Side-chain changes in a minibinder designed against a TfoX/Sxy family protein

The target is a TfoX/Sxy family protein from Rhodospirillales, and the sequence used here may represent a single domain of it.

Target sequence: MARDKTSPLFPGVGPVTEQRLIAVGIGDLAALRKLGAAKAYQRLKFRYDKAVTLNALYGLEAVLLGCHWQAIPSARKDALKKAVRDSERDQGR

The site spans the target's amino terminus, several loops and the neighbouring helices, and combines exposed backbone with hydrophobic and basic side chains. The starting design, a helical minibinder of 88 residues, meets it mainly through its third and fourth helices and the loop preceding them.

Starting binder sequence: MKLFTEKEIKEIIKEADKILEKYSKEEEARKALIELGKDKYGAEYPYIEEVAENLADLLITYRGNKKVLIKAIKDFEKDLKDDEEFNN

Folding the sequences together gives this model.
């Protein structure tokens, strides 16, 4: 996920992702932190479908961790993907 | 989706360096780098906005470190391929 140092609501979030987060009811960094990256990604994926990739998931986590999105370890990427799948499975029960 | 050869990555980095030299404000450079990414990947892909933003961010973040930037772009493309498997 791209960073934009001029994003007042989501430092480190690009302008397209900021617009989309607002559109799905996530209004600032505090709201994103409360919801978490996996749930935020699911809202984005539900609304925007093919326009959203796993890189959005990793970027959201990176914003919450305060690191660059490429600094996220492979194990954490795997855990994020598992969290998304587990949430989908639980909702389908 | 298009994956770049290392030669193509080096050309993208060279073009990005020209853009970064042209614009004094990072915000303006970022917009131009996003357009560069759309041109390179093809503007019609459904995920193009996100991908172009990510590429622009890498080009800014690792500016001046060509070796790291080549690896970062390759790693980014690997994640895009993993996304295809995850989301079909």
């Amino acid at each position: 996920m791209a960073r934009d140092k001029t994003s007042p609501l989501f430092p480190g979030v690009g302008p397209v992702t900021e617009q989309r987060l607002i559109a799905v009811g996530i209004g600032d960094l505090a709201a994103l932190r409360k919801l978490g990256a996996a749930k935020a990604y699911q809202r984005l994926k539900f609304r925007y479908d093919k326009a959203v990739t796993l890189n959005a998931l990793y970027g959201l986590e990176a914003v919450l961790l305060g690191c660059h999105w490429q600094a996220i370890p492979s194990a954490r990427k795997d855990a994020l993907k598992k969290a998304v799948r587990d949430s989908e499975r639980d909702q389908g029960r | 989706m298009k994956l770049f050869t290392e030669k193509e990555i080096k050309e993208i980095i060279k073009e990005a360096d020209k853009i970064l030299e042209k614009y004094s404000k990072e915000e303006e450079a970022r917009k131009a780098l996003i357009e560069l990414g759309k041109d390179k990947y093809g503007a019609e892909y459904p995920y193009i906005e996100e991908v172009a933003e990510n590429l622009a961010d890498l080009l800014i973040t690792y500016r001046g470190n060509k070796k790291v930037l080549i690896k970062a772009i390759k790693d980014f493309e690997k994640d895009l391929k993993d996304d295809e498997e995850f989301n079909n």

All structures and binding outcomes described here are computed predictions, with no affinity measurements behind them. Each mutant is made from, and compared with, the best design so far, called the parent. Mutations are always in the binder, and the residues they contact belong to the target.

1. The mutant combines glutamate 27 to serine, in helix 2, with phenylalanine 76 to leucine, in helix 4. Glu27 has no steady contact, while Phe76 rests against the target's Asn55 and Trp69. The predicted effect on binding, judged against the parent, is an improvement, and both mutations are carried forward. Ser27 hydrogen-bonds to Asp4, and Leu76 keeps only the Trp69 contact. The binder's Leu20 now meets Met1, and its Ser24 and Glu26 form backbone hydrogen bonds with Ala2. Securing the target's amino terminus may explain the gain, although neither mutation can be credited alone.

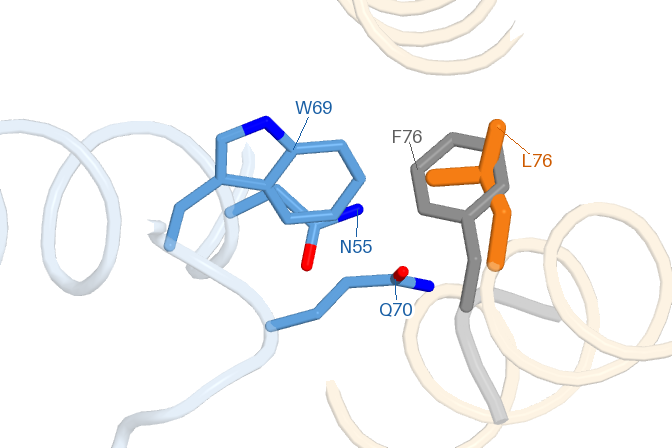
Phenylalanine 76 to leucine beside Asn55, Trp69 and Gln70, with the old side chain in gray, the new one in orange and target residues in blue. Each close-up shows one of several predicted models, with close polar atoms joined by dashes; a bond that most other predictions lack is treated as absent in the text.

2. Threonine 61 to lysine alters a helix 3 residue that only grazes the target's His68. Put simply, the mutation is predicted to make the binder hold the target far less tightly. No reliable bound arrangement emerges. So slight an original contact does not explain the loss, though a long, charged side chain may fit poorly here.

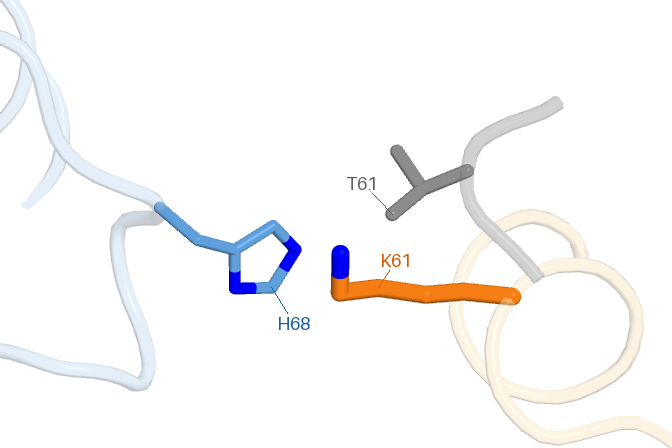
Threonine 61 to lysine, near the target's His68.

3. Tyrosine 62 to aspartate replaces a helix 3 residue that hydrogen-bonds to the target's Gln70. In this mutant, interaction with the target is expected to be strongly disfavoured, and the complex cannot be modelled with confidence. Aspartate is probably too short to reach the same partner, and it substitutes a charge for the aromatic ring.

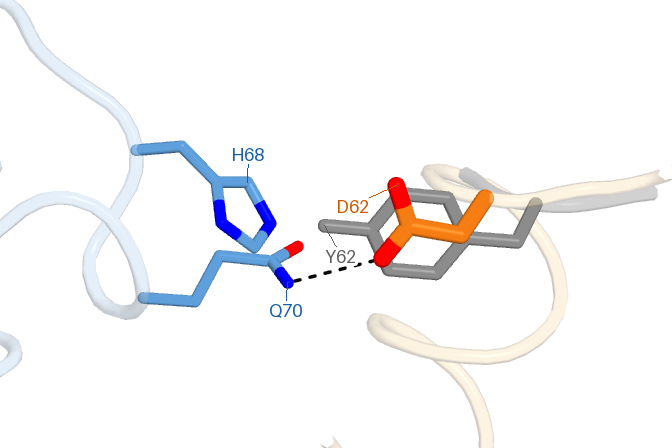
Tyrosine 62 to aspartate, with the target's His68 and Gln70.

4. Proline 46 to alanine, in the loop before helix 3, accompanies leucine 58 to arginine within that helix. Pro46 lies against the target's Lys50, and Leu58 against Trp69 and Gln70. The computed effect on binding is a large reduction, with no dependable placement of the binder. Arginine may be ill suited to covering Trp69, and alanine may loosen the loop, but their contributions cannot be separated.

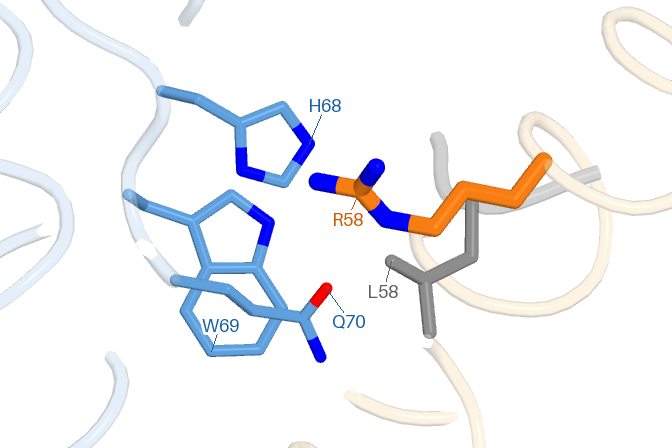
Leucine 58 to arginine, with the target's His68, Trp69 and Gln70.

5. Leucine 20 to glutamate, in helix 1, is paired with leucine 80 to glycine, in helix 4. These leucines contact the target's Met1 and Thr53, respectively. Together the mutations are predicted to make the binder grip much more weakly, and its position becomes uncertain. Both remove hydrophobic surface, and glycine also tends to destabilise helices, so either could be responsible.

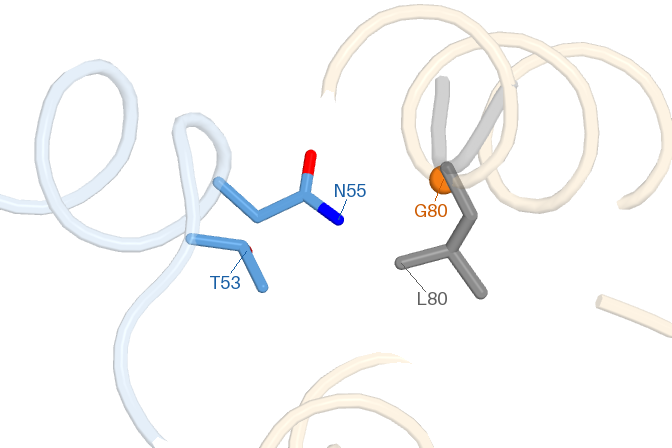
Leucine 80 to glycine, near the target's Thr53 and Asn55.

6. The mutant carries arginine 30 to lysine, in helix 2, and phenylalanine 86 to leucine, in helix 4. Arg30 touches the target's Pro15. Phe86 nestles among Leu54, Lys81, Val84 and Arg85, and its backbone hydrogen-bonds to Arg85. With these substitutions, association is expected to be heavily disfavoured, and no convincing complex is obtained. Leucine may fill the Phe86 site inadequately, although a contribution from Lys30 cannot be excluded.

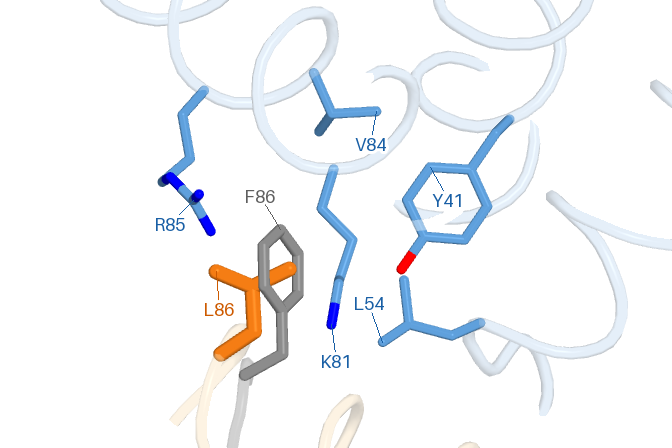
Phenylalanine 86 to leucine, among the target's Tyr41, Leu54, Lys81, Val84 and Arg85.

7. Phenylalanine 86 to aspartate changes the same ring, held between the target's Leu54, Lys81, Val84 and Arg85, this time alone. Relative to the parent, the predicted result is a large loss of binding, again without a trustworthy bound structure. Despite its two basic residues, this patch appears to need nonpolar bulk, probably because the hydrocarbon portions of lysine and arginine join leucine and valine in lining it.

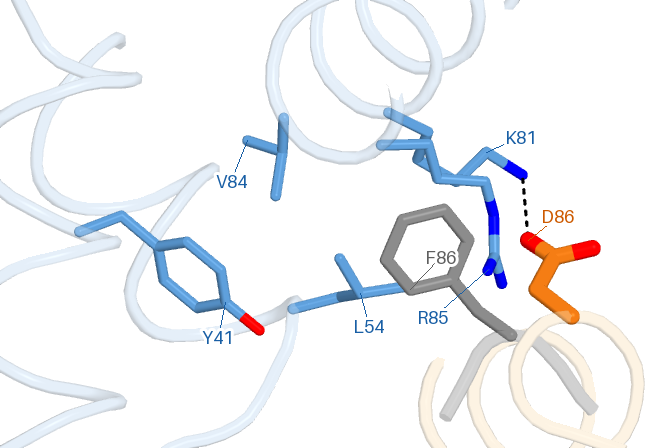
Phenylalanine 86 to aspartate, with the target's Leu54, Lys81, Val84 and Arg85.

8. Glutamate 53 to glutamine neutralises a helix 3 side chain. In the parent, Glu53 lies against the target's Gly14 and Val16 and hydrogen-bonds to the backbone of Val16 and Thr17, as well as to the Thr17 side chain. The mutation is predicted to make the binder attach less tightly. Gln53 merely brushes Val16, and the binder loses its Ser24 bond to Ala2 and its Glu50 contact with Val52. A carboxylate is probably the better acceptor for the backbone amides exposed at the start of this target helix.

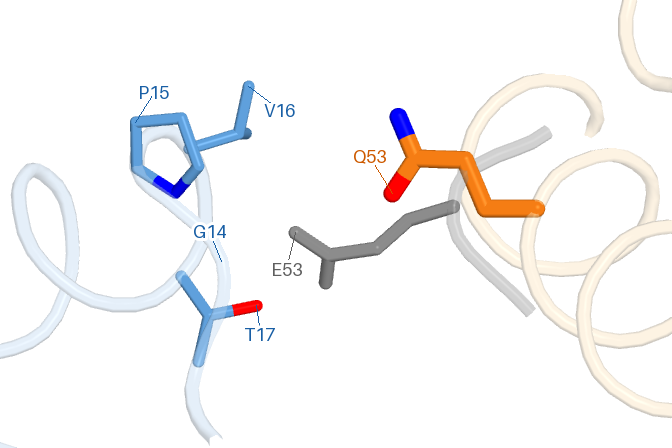
Glutamate 53 to glutamine, facing the target's Gly14, Pro15, Val16 and Thr17.

9. Proline 46 to aspartate is combined with phenylalanine 86 to tryptophan. Pro46 contacts the target's Lys50, and Phe86 occupies the patch around Leu54 and Val84. In this mutant, the modelled interaction is essentially unaffected, and the parent is retained. Both new residues keep their predecessors' contacts. Elsewhere, the binder's Glu49 reaches Val16 and its Thr61 hydrogen-bonds to His68, while its Asn87 loses a bond to Tyr41. A larger aromatic ring and an acidic loop residue thus seem tolerated, at least together.

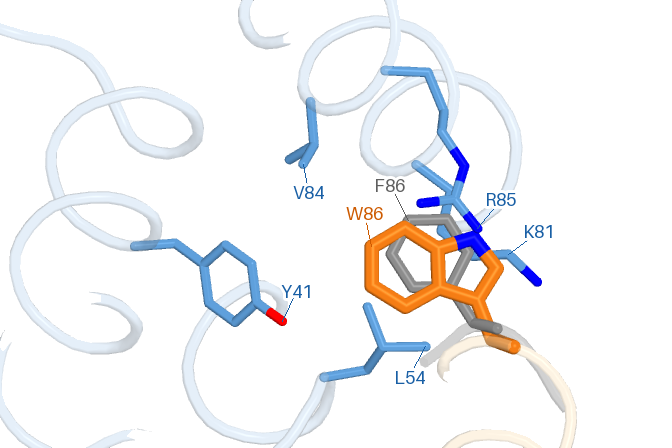
Phenylalanine 86 to tryptophan, with the target's Tyr41, Leu54, Lys81, Val84 and Arg85.

10. Alanine 72 to valine enlarges a helix 4 side chain that lightly touches the target's Gln70. The predicted effect on binding is roughly neutral, so the parent stands. Val72 sits more fully against Gln70, and the binder's Glu49 gains contact with Val16. Extra nonpolar surface against a polar glutamine presumably offers little.

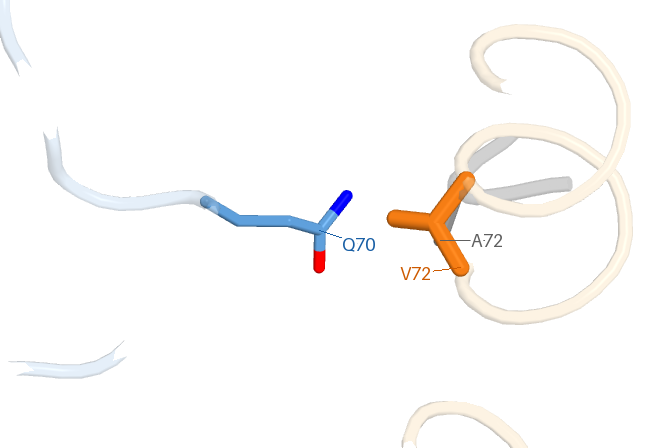
Alanine 72 to valine, beside the target's Gln70.

11. Glutamate 53 to arginine reverses the charge of the residue that hydrogen-bonds to the target's Val16 and Thr17. In short, the binder is predicted to hold less firmly. Arg53 still contacts Val16 but forms none of those bonds, and it approaches the like-charged Arg20. The binder's Tyr47 and Thr61 gain contacts, while its Pro46 leaves Lys50. As with glutamine, loss of the carboxylate is the likely cause, here perhaps accompanied by repulsion.

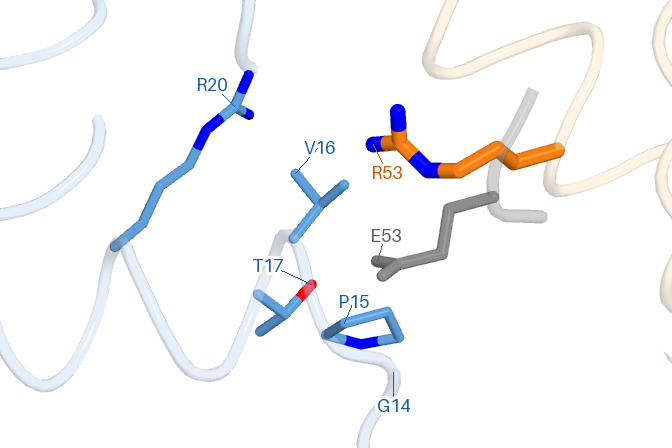
Glutamate 53 to arginine, with the target's Val16, Thr17 and Arg20.

12. Glutamate 49 to leucine replaces a helix 3 residue that forms a salt bridge with the target's Arg20. Under this mutation, interaction is expected to be favoured, and the mutant becomes the parent. Leu49 only skims Val16 and Arg20, so its contacts do not readily explain the gain. An exposed salt bridge may be worth little, and leucine may stabilise the helix.

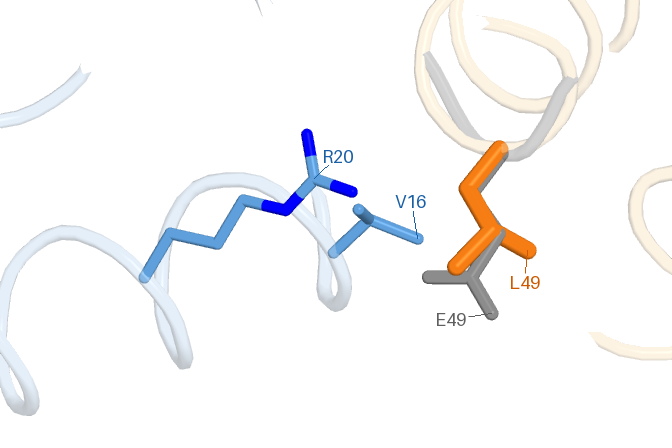
Glutamate 49 to leucine, near the target's Val16 and Arg20.

13. Serine 24 to arginine alters a loop residue whose backbone hydrogen-bonds to that of the target's Ala2. Against the parent, the computed effect on binding is negligible, and the mutation is not kept. Arg24 preserves the bond, and the binder's Arg30 gains contact with Thr6. A main-chain interaction plausibly leaves the side chain some freedom to vary.

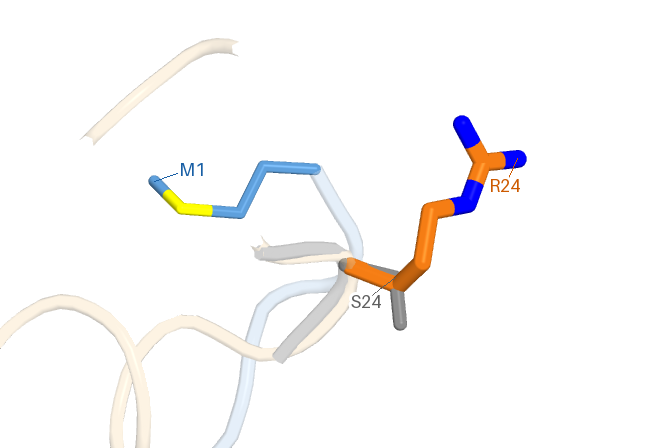
Serine 24 to arginine, near the target's Met1.

14. Proline 46 to lysine changes the loop residue resting on the target's Lys50. The binder is predicted to stick far less tightly as a result. Lys46 makes only glancing contact with Lys50 and Ala51, although the binder's Tyr47 now reaches Lys50. Since aspartate was tolerated here in a double mutant, a positive charge beside the target's lysine is a likelier cause than loss of proline alone.

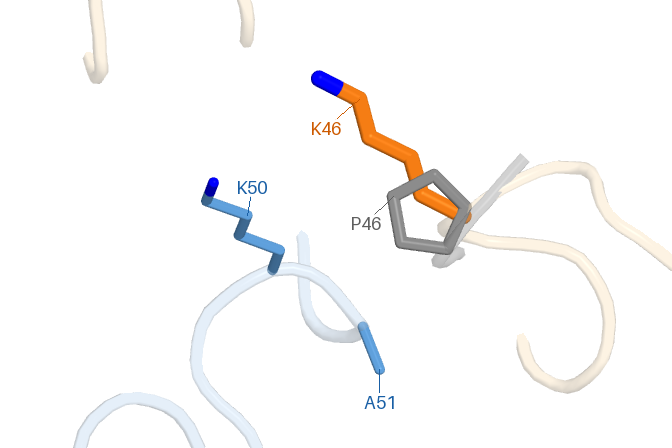
Proline 46 to lysine, with the target's Lys50 and Ala51.

15. Aspartate 75 to glutamate lengthens a helix 4 side chain that scarcely reaches the target's Gln70. In this mutant, the predicted interaction is about the same, and the parent remains. Glu75 makes fuller contact with Gln70, but, as at position 72, added packing on this residue seems to bring little benefit.

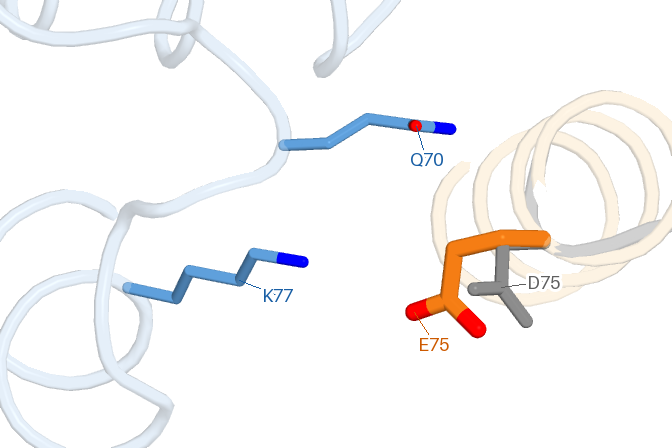
Aspartate 75 to glutamate, near the target's Gln70 and Lys77.

16. Glutamate 53 to tyrosine puts an aromatic ring in place of the carboxylate bonded to the target's Val16 and Thr17. The predicted effect on binding is a large reduction. Tyr53 lies against Pro15 and Val16 without those hydrogen bonds, and the binder's Ile34 loses Pro15 and its Glu50 loses Val52, while contacts along helix 4 rearrange. Packing apparently cannot replace the polar network, and the ring's bulk may disturb neighbouring contacts.

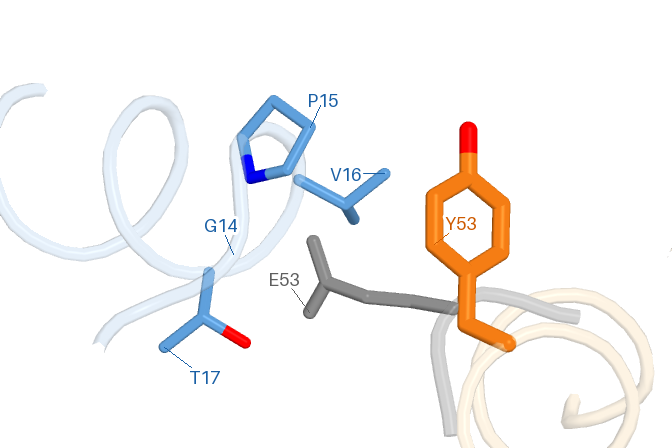
Glutamate 53 to tyrosine, with the target's Gly14, Pro15, Val16 and Thr17.

17. Tyrosine 47 to asparagine shrinks a loop residue that rests on the target's Ala51 and Thr53. Put simply, the mutation is predicted to tighten the binder's hold, and it is carried forward. Asn47 retains only the Thr53 contact, but the binder's Leu49 now packs against Val16 and its Glu50 gains a hydrogen bond to the Ala56 backbone. The smaller side chain may let helix 3 settle more closely.

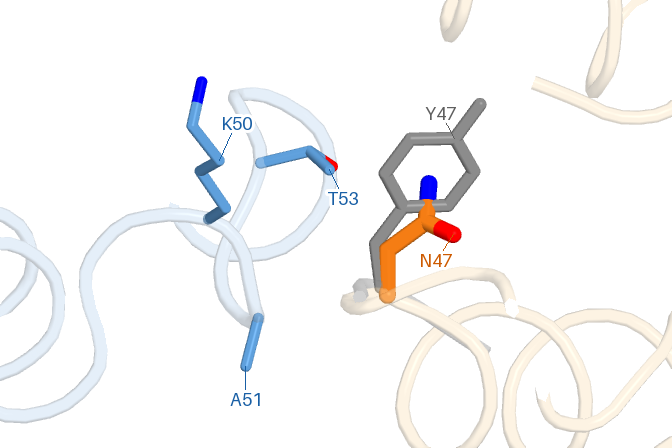
Tyrosine 47 to asparagine, beside the target's Lys50, Ala51 and Thr53.

18. Glutamate 50 to threonine shortens a helix 3 residue that contacts the target's Val52 and Thr53 and hydrogen-bonds to the Thr53 side chain and the backbone of Thr53 and Ala56. With threonine here, interaction is expected to be strongly disfavoured, and the binder finds no well-defined position. Threonine probably lacks both the reach and the charge to sustain these bonds.

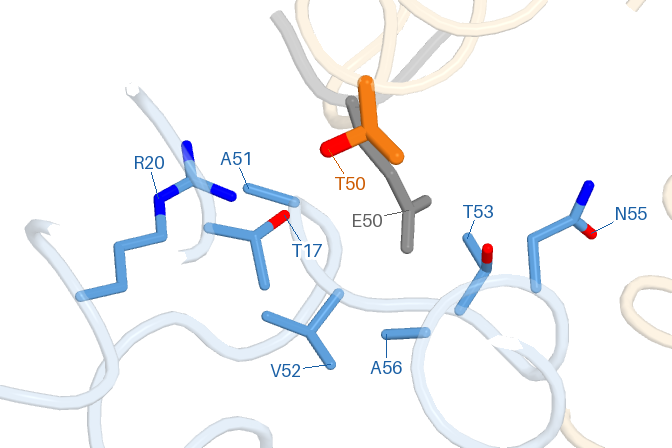
Glutamate 50 to threonine, with the target's Val52, Thr53, Asn55 and Ala56.

The best design overall is mutant 17, which carries glutamate 27 to serine, tyrosine 47 to asparagine, glutamate 49 to leucine and phenylalanine 76 to leucine. Its interface is modelled with confidence, and its predicted binding is far better than that of the starting design.

Final binder sequence: MKLFTEKEIKEIIKEADKILEKYSKESEARKALIELGKDKYGAEYPNILEVAENLADLLITYRGNKKVLIKAIKDLEKDLKDDEEFNN

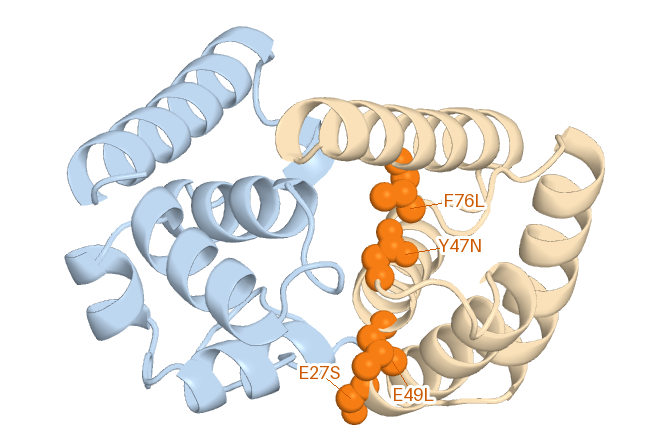
The final complex, with the target in pale blue, the binder in pale orange and side chains that differ from the start as orange spheres.

The predictions favour a binder anchored by two glutamates and an aromatic ring. The binder's Glu50 bonds to the target's backbone at Thr53 and Ala56, and its Glu53 does so at Val16 and Thr17. Position 86 suits phenylalanine, or possibly tryptophan, against the target's Leu54, Lys81, Val84 and Arg85. Around these anchors, the predictions favour keeping the binder's Thr61 and Tyr62, with asparagine at 47 and leucine at 49. Serine at 27 and leucines at 20, 58, 76 and 80 are supported only by paired mutations. The binder's Asp57, Asp79 and Asp83 supply further polar contacts but remain untested.

The changes to avoid, on these predictions, are removing either anchoring carboxylate, placing lysine at 46 or 61, and placing aspartate at 62 or 86. Larger side chains at 24, 72 and 75 are tolerated but offer no clear computed advantage.